# Fitting a helical minibinder to a phage integrase

A binder at this site has to satisfy a chemically mixed surface, where exposed leucines and isoleucines lie alongside histidines, arginines and other polar groups. Covering a nonpolar patch can pay, but burying a polar group without a partner has a cost. The target is a phage integrase family protein from Oscillospiraceae, and the binder is a three-helix protein of 92 residues. All structures and binding effects here are computed, not measured at the bench.

Target sequence: MLKIKSLKLDLAKARHALTAEELERMRDACRTYKEKALVEFFVSSGCRLSEAVGIRIDQINWRDRSVMVHGKGNKDRMVYFSVRTKLMLEEYLRNRKGGTALFASSRTPYDSMGPRAIQKLLQQIGERAHEERRVHPHLMRHTFATSALNAGMDIMVIQRLLGHNDIKTTQIYAELSQTTVQYQYERLVA

Starting binder: DDDDEEFDELVKEFFVNRTSAYYDIQELKEEIEEDDEDDEELEEYIEEIWEDANEITEEFLESVKELTDDEELIELAYEIVEIVYKKFIGEQ

In silico complex, binder last:
């Protein structure tokens, strides 16, 4: 009798995050520096859609690759982005006609892209990439989280980067951990 | 011991992905309340997130059952699912 022991199920690739192949198809499907920057920013930062809409160019710390984002309810947090994202943003901004928002409409007066415009653009990129599922900002956030977890980042750091740093999340994870400790103790002493 | 480490990684993946679904849904519900536009597209999106959350739960339990035959560890996985359900989504 043989069991498939330690079968590592790649939950990051299953349904809740883009696989490495899917992400590369997204990258290949981008036609403009705006699209490239958008994909890279969301996948590397964990930023919420509503937060991204409010980012201004002058808020970005290019040295640290970070920006303070403003969530609903005055919940500000620092998000970070990859070197690839920085390079794509720099190309996008160099080639763009105007505006102060990080992601701006291509039409005068170059106001911030609204949430629906960003959602639609991501969806269009995913359709061009022939992704089997609809690509939404939440899928990009799942991809960020899964990638960070696979890279060994501490789970509570991931939750903080996603903006889930309220006491409820901490308490639930503590309860999960305690339940696991109780199980291990009972096996030892039983 | 090796099963305990793999189990712990499965729990972490479940927790991160499941909590992300919860918070994303809450944000979208707030956006719908603030926006008077046609929100059928956003409601459809929320339903997709709920479906993903259910699949996350099912895949976690299936992965644990593939990892081990230890009935006590499998039972622990169900307890973990119940804890998250009661605390985050016990309303629906």
């Amino acid at each position: 009798m043989l069991k498939i022991k330690s079968l590592k199920l790649d939950l990051a690739k299953a349904r809740h995050a883009l696989t490495a192949e899917e992400l590369e198809r997204m990258r290949d499907a981008c036609r403009t520096y705006k699209e490239k920057a958008l994909v890279e920013f969301f996948v590397s930062s964990g930023c919420r859609l509503s937060e991204a809409v409010g980012i201004r160019i002058d808020q970005i710390n290019w040295r640290d690759r970070s920006v303070m984002v403003h969530g609903k309810g005055n919940k500000d947090r620092m998000v970070y982005f990859s070197v690839r994202t920085k390079l794509m943003l720099e190309e996008y901004l160099r080639n763009r006609k105007g505006g102060t928002a990080l992601f701006a409409s291509s039409r005068t007066p170059y106001d911030s892209m609204g949430p629906r415009a960003i959602q639609k653009l991501l969806q269009q990129i995913g359709e061009r990439a022939h992704e089997e599922r609809r690509v939404h900002p939440h899928l990009m956030r799942h991809t960020f989280a899964t990638s960070a977890l696979n890279a060994g980042m501490d789970i509570m750091v991931i939750q903080r980067l996603l903006g889930h740093n309220d006491i409820k999340t901490t308490q639930i994870y503590a309860e999960l951990s305690q339940t696991t400790v109780q199980y291990q103790y009972e096996r030892l002493v039983a | 011991d090796d099963d305990d480490e793999e189990f712990d990684e499965l729990v972490k993946e479940f927790f991160v992905n499941r909590t992300s679904a919860y918070y994303d849904i809450q944000e979208l519900k707030e956006e719908i309340e603030e926006d008077d536009e046609d929100d059928e597209e956003l409601e459809e999106y929320i339903e997709e997130i709920w479906e993903d959350a259910n699949e996350i739960t099912e895949e976690f339990l299936e992965s644990v059952k593939e990892l081990t035959d230890d009935e006590e560890l499998i039972e622990l996985a169900y307890e973990i699912v119940e804890i998250v359900y009661k605390k985050f989504i016990g309303e629906q």

Each mutant is built on, and compared with, the best design so far, called the working design.

## S63N

Carrying S63N, the binder is predicted to bind about as well as the starting design. Neither serine nor asparagine at this helix 2 position touches the target steadily, so the swap has little to act on. We keep serine.

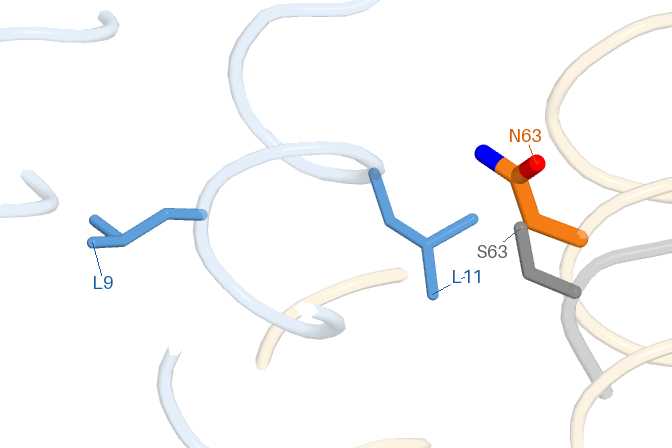
S63N near target L9 and L11, with the old side chain gray, the new one orange and target residues blue. These views use one predicted model apiece and draw its polar contacts as dashes; only those that persist from model to model count as bonds in the text.

## L42I

The model says L42I leaves the interface about as strong as before. Leucine, on helix 2, only grazes target Q119, and isoleucine makes no lasting contact, so little is lost. Leucine stays.

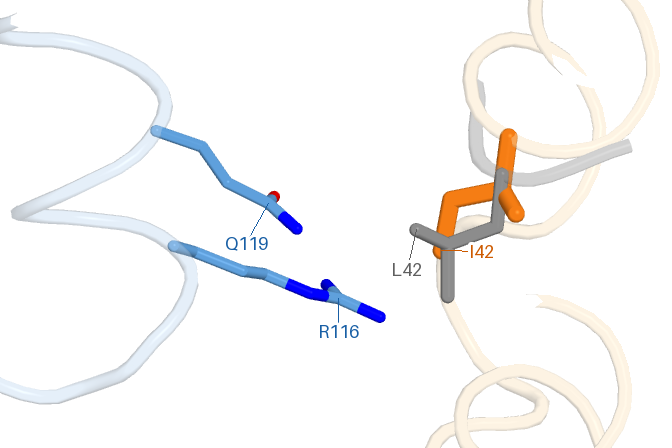
L42I with target R116 and Q119.

## E59P

The E59P mutant is expected to bind about as tightly as the working design. Proline on helix 2 gives up a salt bridge to target R15 and a hydrogen bond to target H16, while binder Y45 and I56 also lose packing. Those contacts appear dispensable, but the mutation is not kept.

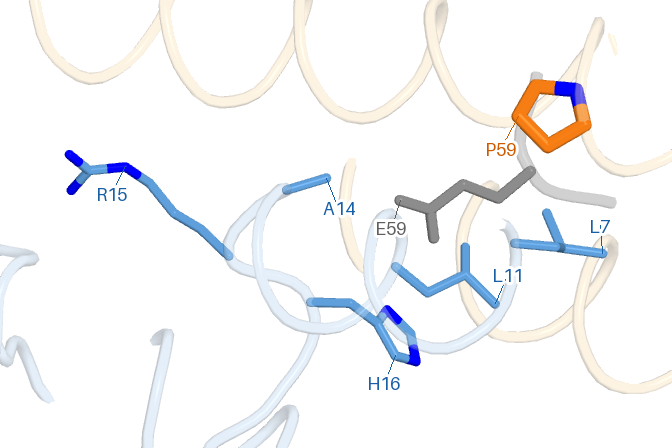
E59P with target L11, R15 and H16.

## F15L and E41P

With F15L and E41P, the binder is predicted to bind less avidly, and the model cannot place it reliably. Binder F15, on helix 1, nestles among target I155, I172, Y173 and L176, while E41, on helix 2, just brushes target Q123. Leucine may underfill the ring's site, or proline may disturb its helix. We cannot separate the two and keep neither.

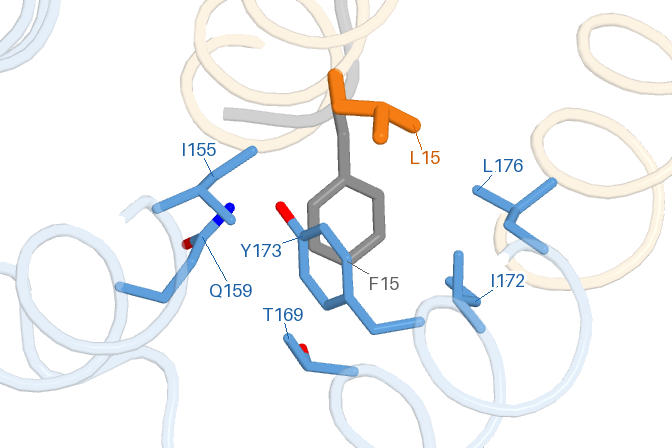
F15L among target I155, I172, Y173 and L176.

## Y23S, I56Y and L76F

Y23S, I56Y and L76F together make a poorer binder in the prediction, with no dependable docking. Serine probably cannot reach target D166 and T169, to which binder Y23 hydrogen-bonds from helix 1. The new rings may also crowd target H16, beside I56 on helix 2, or target T179 and Y183, beside L76 on helix 3. Any could be responsible, and all are dropped.

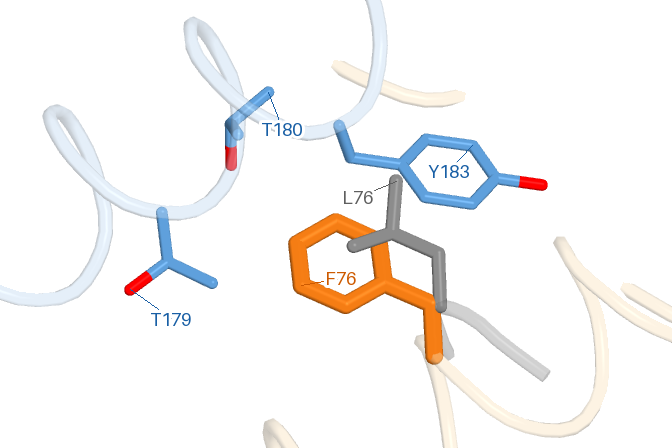
L76F with target T179, T180 and Y183.

## E44P

The predicted effect of E44P is roughly neutral. This helix 2 position loses its salt bridge to target R134, which proline hardly touches. Binder E48 also pairs with that arginine in the working design and may suffice. Glutamate stays.

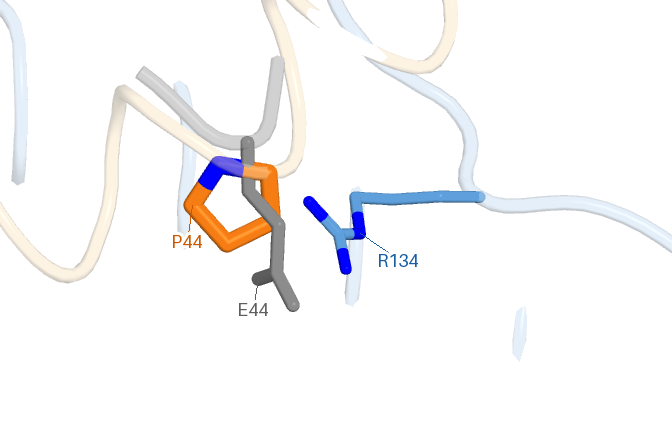
E44P beside target R134.

## Y45F

Carrying Y45F, the binder forms a modelled interaction that about matches the working design's. Tyrosine, on helix 2, lies against target H136 and H138 and hydrogen-bonds to the H138 backbone. Phenylalanine settles against target Q119 and R134 instead. The hydroxyl seems unnecessary, though the mutation is not adopted.

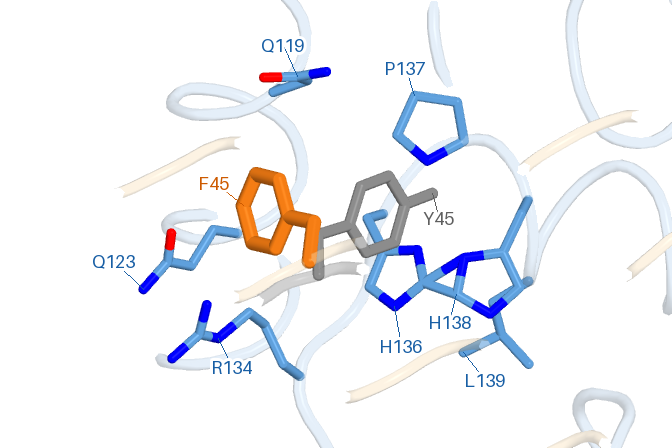
Y45F with target Q119, R134, H136 and H138.

## L42F and Y45I

The model says L42F with Y45I greatly strengthens the interface. Where leucine grazed target Q119, F42 spreads across target P115, R116 and Q119. I45 gives up tyrosine's hydrogen bond and rests on target Q119, R134 and H136, while binder E27 gains a hydrogen bond to the target L49 backbone.

The two positions are a helical turn apart, so a larger residue beside a smaller one may fit this surface better, though neither mutation is tested alone. This becomes the working design.

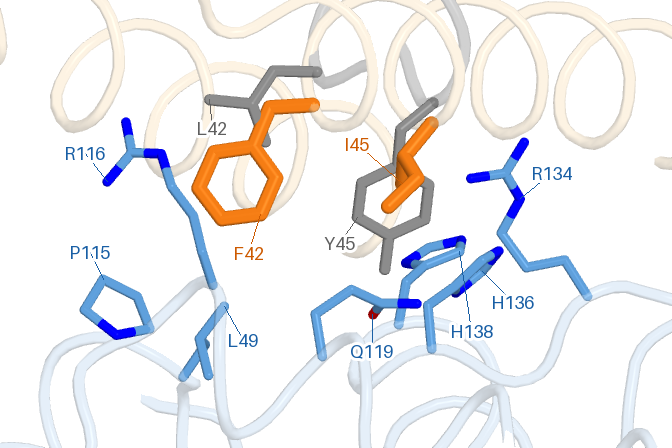
L42F and Y45I with target P115, R116, Q119, R134 and H136.

## E13I

The E13I mutant is expected to bind about as tightly as the working design. This helix 1 position trades target L149 for target L9 and stays against target K13, while binder L10 loses its hold on L9. The exchange looks even, and glutamate stays.

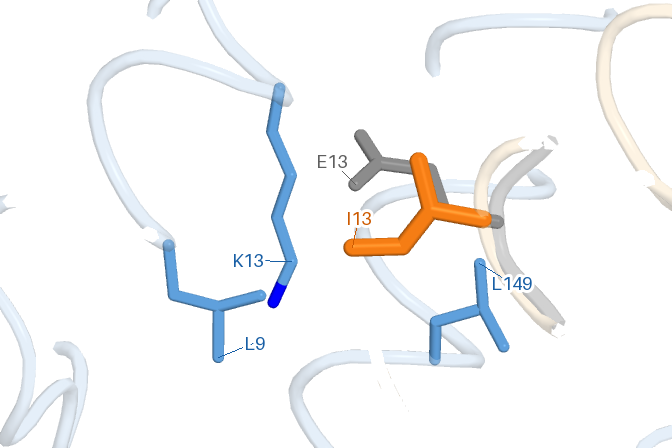
E13I with target L9, K13 and L149.

## E41H, E48Y and E55H

With E41H, E48Y and E55H, predicted binding is far weaker, and no reliable complex emerges. These helix 2 glutamates all form salt bridges: E41 to target K120 and R134, E48 to target R134, and E55 to target R15. Removing so much complementary charge plausibly explains the result, without singling out one position. All are discarded.

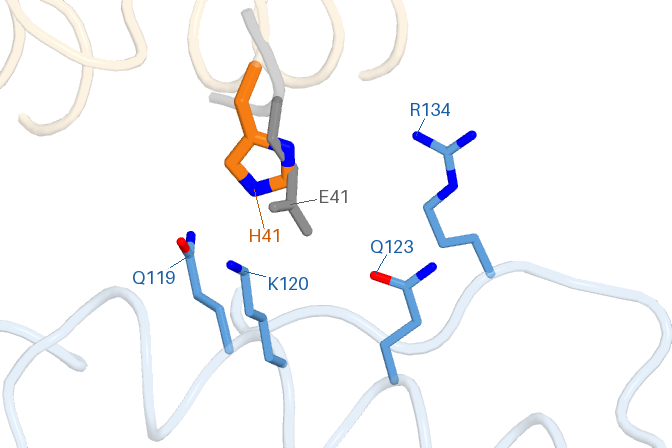
E41H with target K120, Q123 and R134.

## V16G

V16G is predicted to make a far poorer binder, one the model cannot dock with confidence. Valine, on helix 1, sits against target L149 and I155. Glycine removes that nonpolar contact and favors helices poorly, so both packing and fold may suffer. Valine stays.

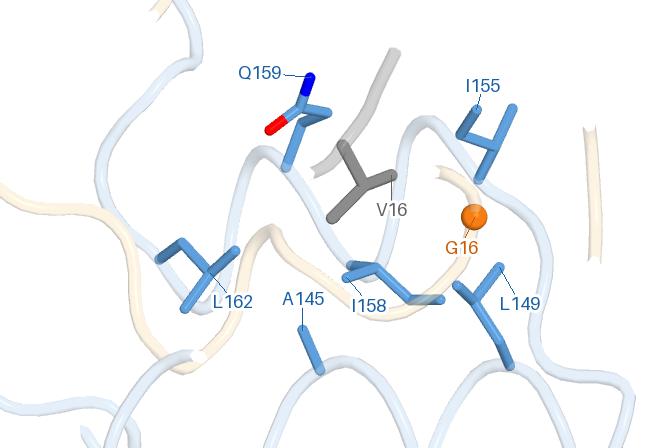
V16G laid onto the earlier design's pose, with target L149, I155 and I158.

## N17L

The predicted effect of N17L is positive. Both residues lie against target H142 and hydrogen-bond to it through the helix 1 backbone, and binder L10 loses contact with target L9, so the contacts do not explain the gain. Leucine's greater helix propensity may contribute. It joins the working design.

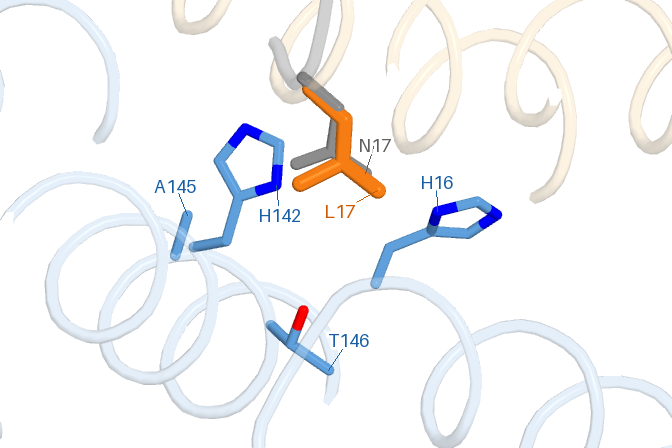
N17L with target H142, A145 and T146.

## D52E

Carrying D52E, the binder is computed to hold the target about as well as the working design. The longer helix 2 side chain exchanges a hydrogen bond to target H16 for bonds to target H138 and H142, and binder S20 also bonds to H142. These bring no clear advantage, perhaps because they displace bonds to water. Aspartate stays.

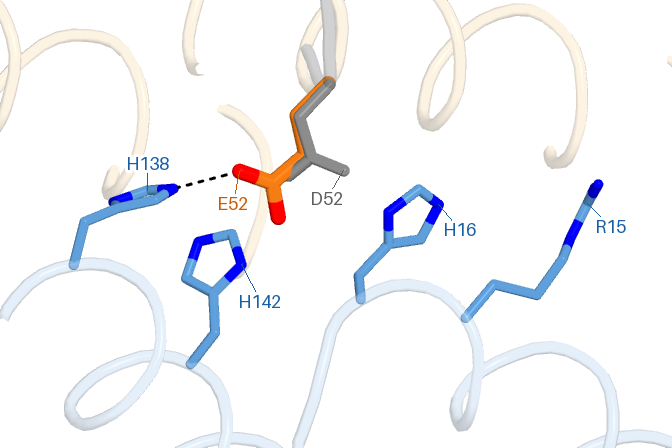
D52E with target H16, H138 and H142.

## T19S

The model says T19S leaves binding essentially intact. Either hydroxyl reaches from helix 1 to hydrogen-bond with target Q159, so threonine's methyl group seems to matter little. We retain threonine.

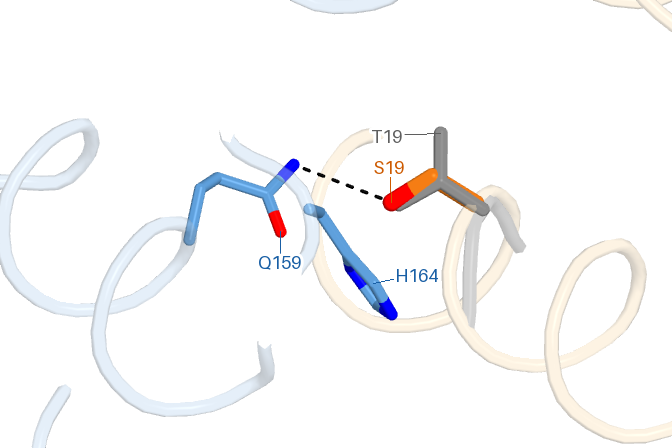
T19S with target Q159 and H164.

## E27M

The E27M mutant is expected to bind more weakly than the working design. From helix 1, glutamate hydrogen-bonds to the backbone of target L49 and S50 and to the S50 side chain. Methionine covers those residues but loses the bonds, probably leaving polar groups unsatisfied. Glutamate stays.

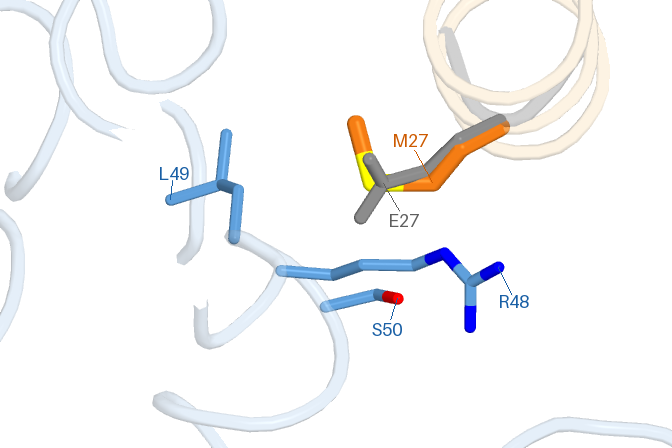
E27M with target R48, L49 and S50.

## E31I, L76V and V84I

With E31I, L76V and V84I, the binder is predicted to bind more avidly. On helix 1, I31 keeps glutamate's contact with target P115 and adds target L49, which binder F42 now touches too. On helix 3, V76 still meets target T179 and Y183, while I84 only skims target I172 and L176, having loosened valine's contact with the latter. The nonpolar cluster around L49 is a plausible cause, but no mutation is isolated. All enter the working design.

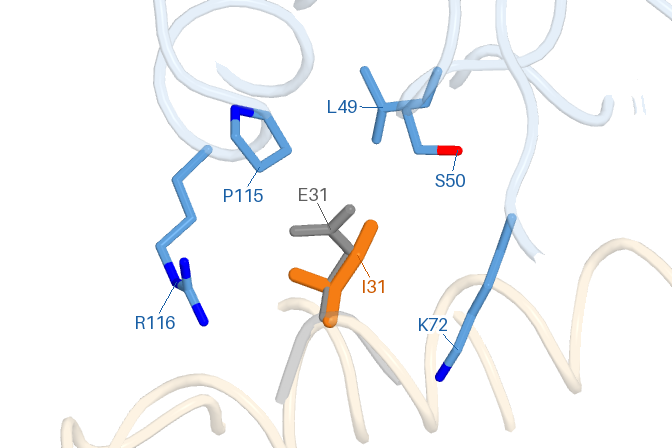
E31I with target L49, P115 and R116.

## K87E

The K87E mutant is modelled as roughly on par with the working design. On helix 3, a salt bridge to target E175 becomes a meeting of like charges. The backbone hydrogen bond to target K168 and the packing against target I172 survive, and may matter more than charge here. Lysine stays.

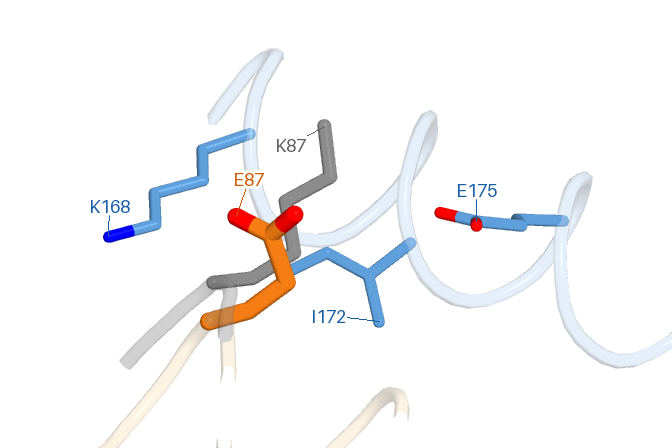
K87E with target K168, I172 and E175.

## S20L

The predicted effect of S20L is positive. Serine, on helix 1, makes only glancing contact with target H138, R141, H142 and H164. Leucine packs against these and reaches target L162, apparently filling spare room despite the polar lining. Binder L17 loses its backbone bond to H142 but gains target L149. The mutation is kept.

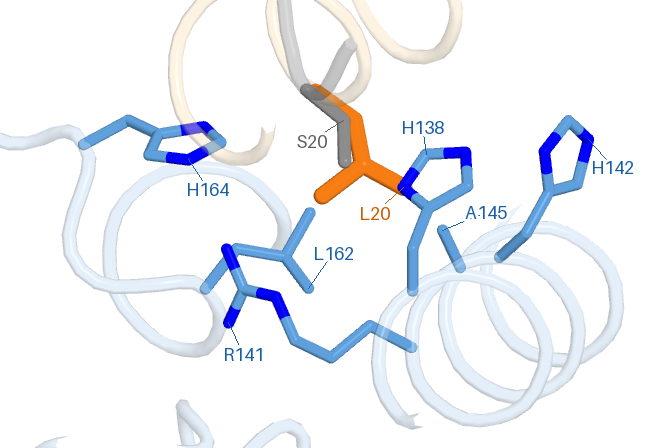
S20L with target H138, R141, H142, L162 and H164.

## What this target wants from a binder

The best design carries N17L, S20L, E31I, L42F, Y45I, L76V and V84I. Its interface is modelled with confidence, and its predicted binding is far better than the starting design's.

Final binder: DDDDEEFDELVKEFFVLRTLAYYDIQELKEIIEEDDEDDEEFEEIIEEIWEDANEITEEFLESVKELTDDEELIEVAYEIVEIIYKKFIGEQ

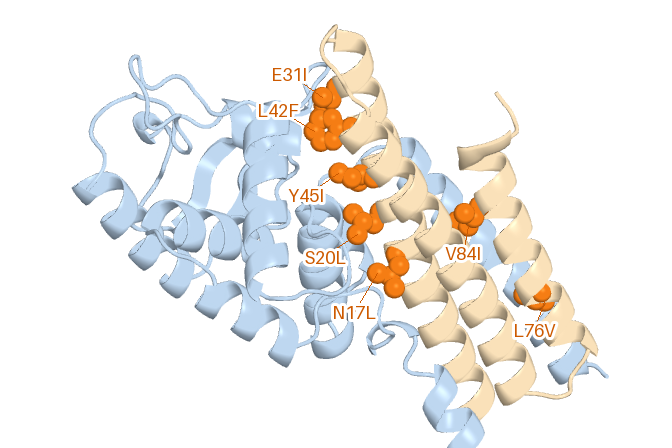
The final complex, with the target pale blue, the binder pale orange and side chains that differ from the start as orange spheres.

The predictions favor a nonpolar face on helix 1, with V16 against target L149 and I155 and leucines at 17 and 20 around target H142. Binder F15 sits alongside, though its individual importance is untested. A second patch, I31, F42 and I45, covers the target from L49 and P115 to H136, and is supported only by combined mutations. Helix 3 lays nonpolar side chains along target I172, L176 and Y183.

Among polar contacts, the predictions favor glutamate at 27, facing target L49 and S50. Keeping Y23 near target D166 and T169, and acids on helix 2 near target R134, also looks prudent, although that evidence comes from grouped changes. Binder positions 13, 19, 44, 52, 59, 63 and 87 tolerate the substitutions tried. The changes to avoid, by these predictions, are glycine at 16, methionine in place of the hydrogen-bonding E27, and removing the helix 2 acids at 41, 48 and 55 together.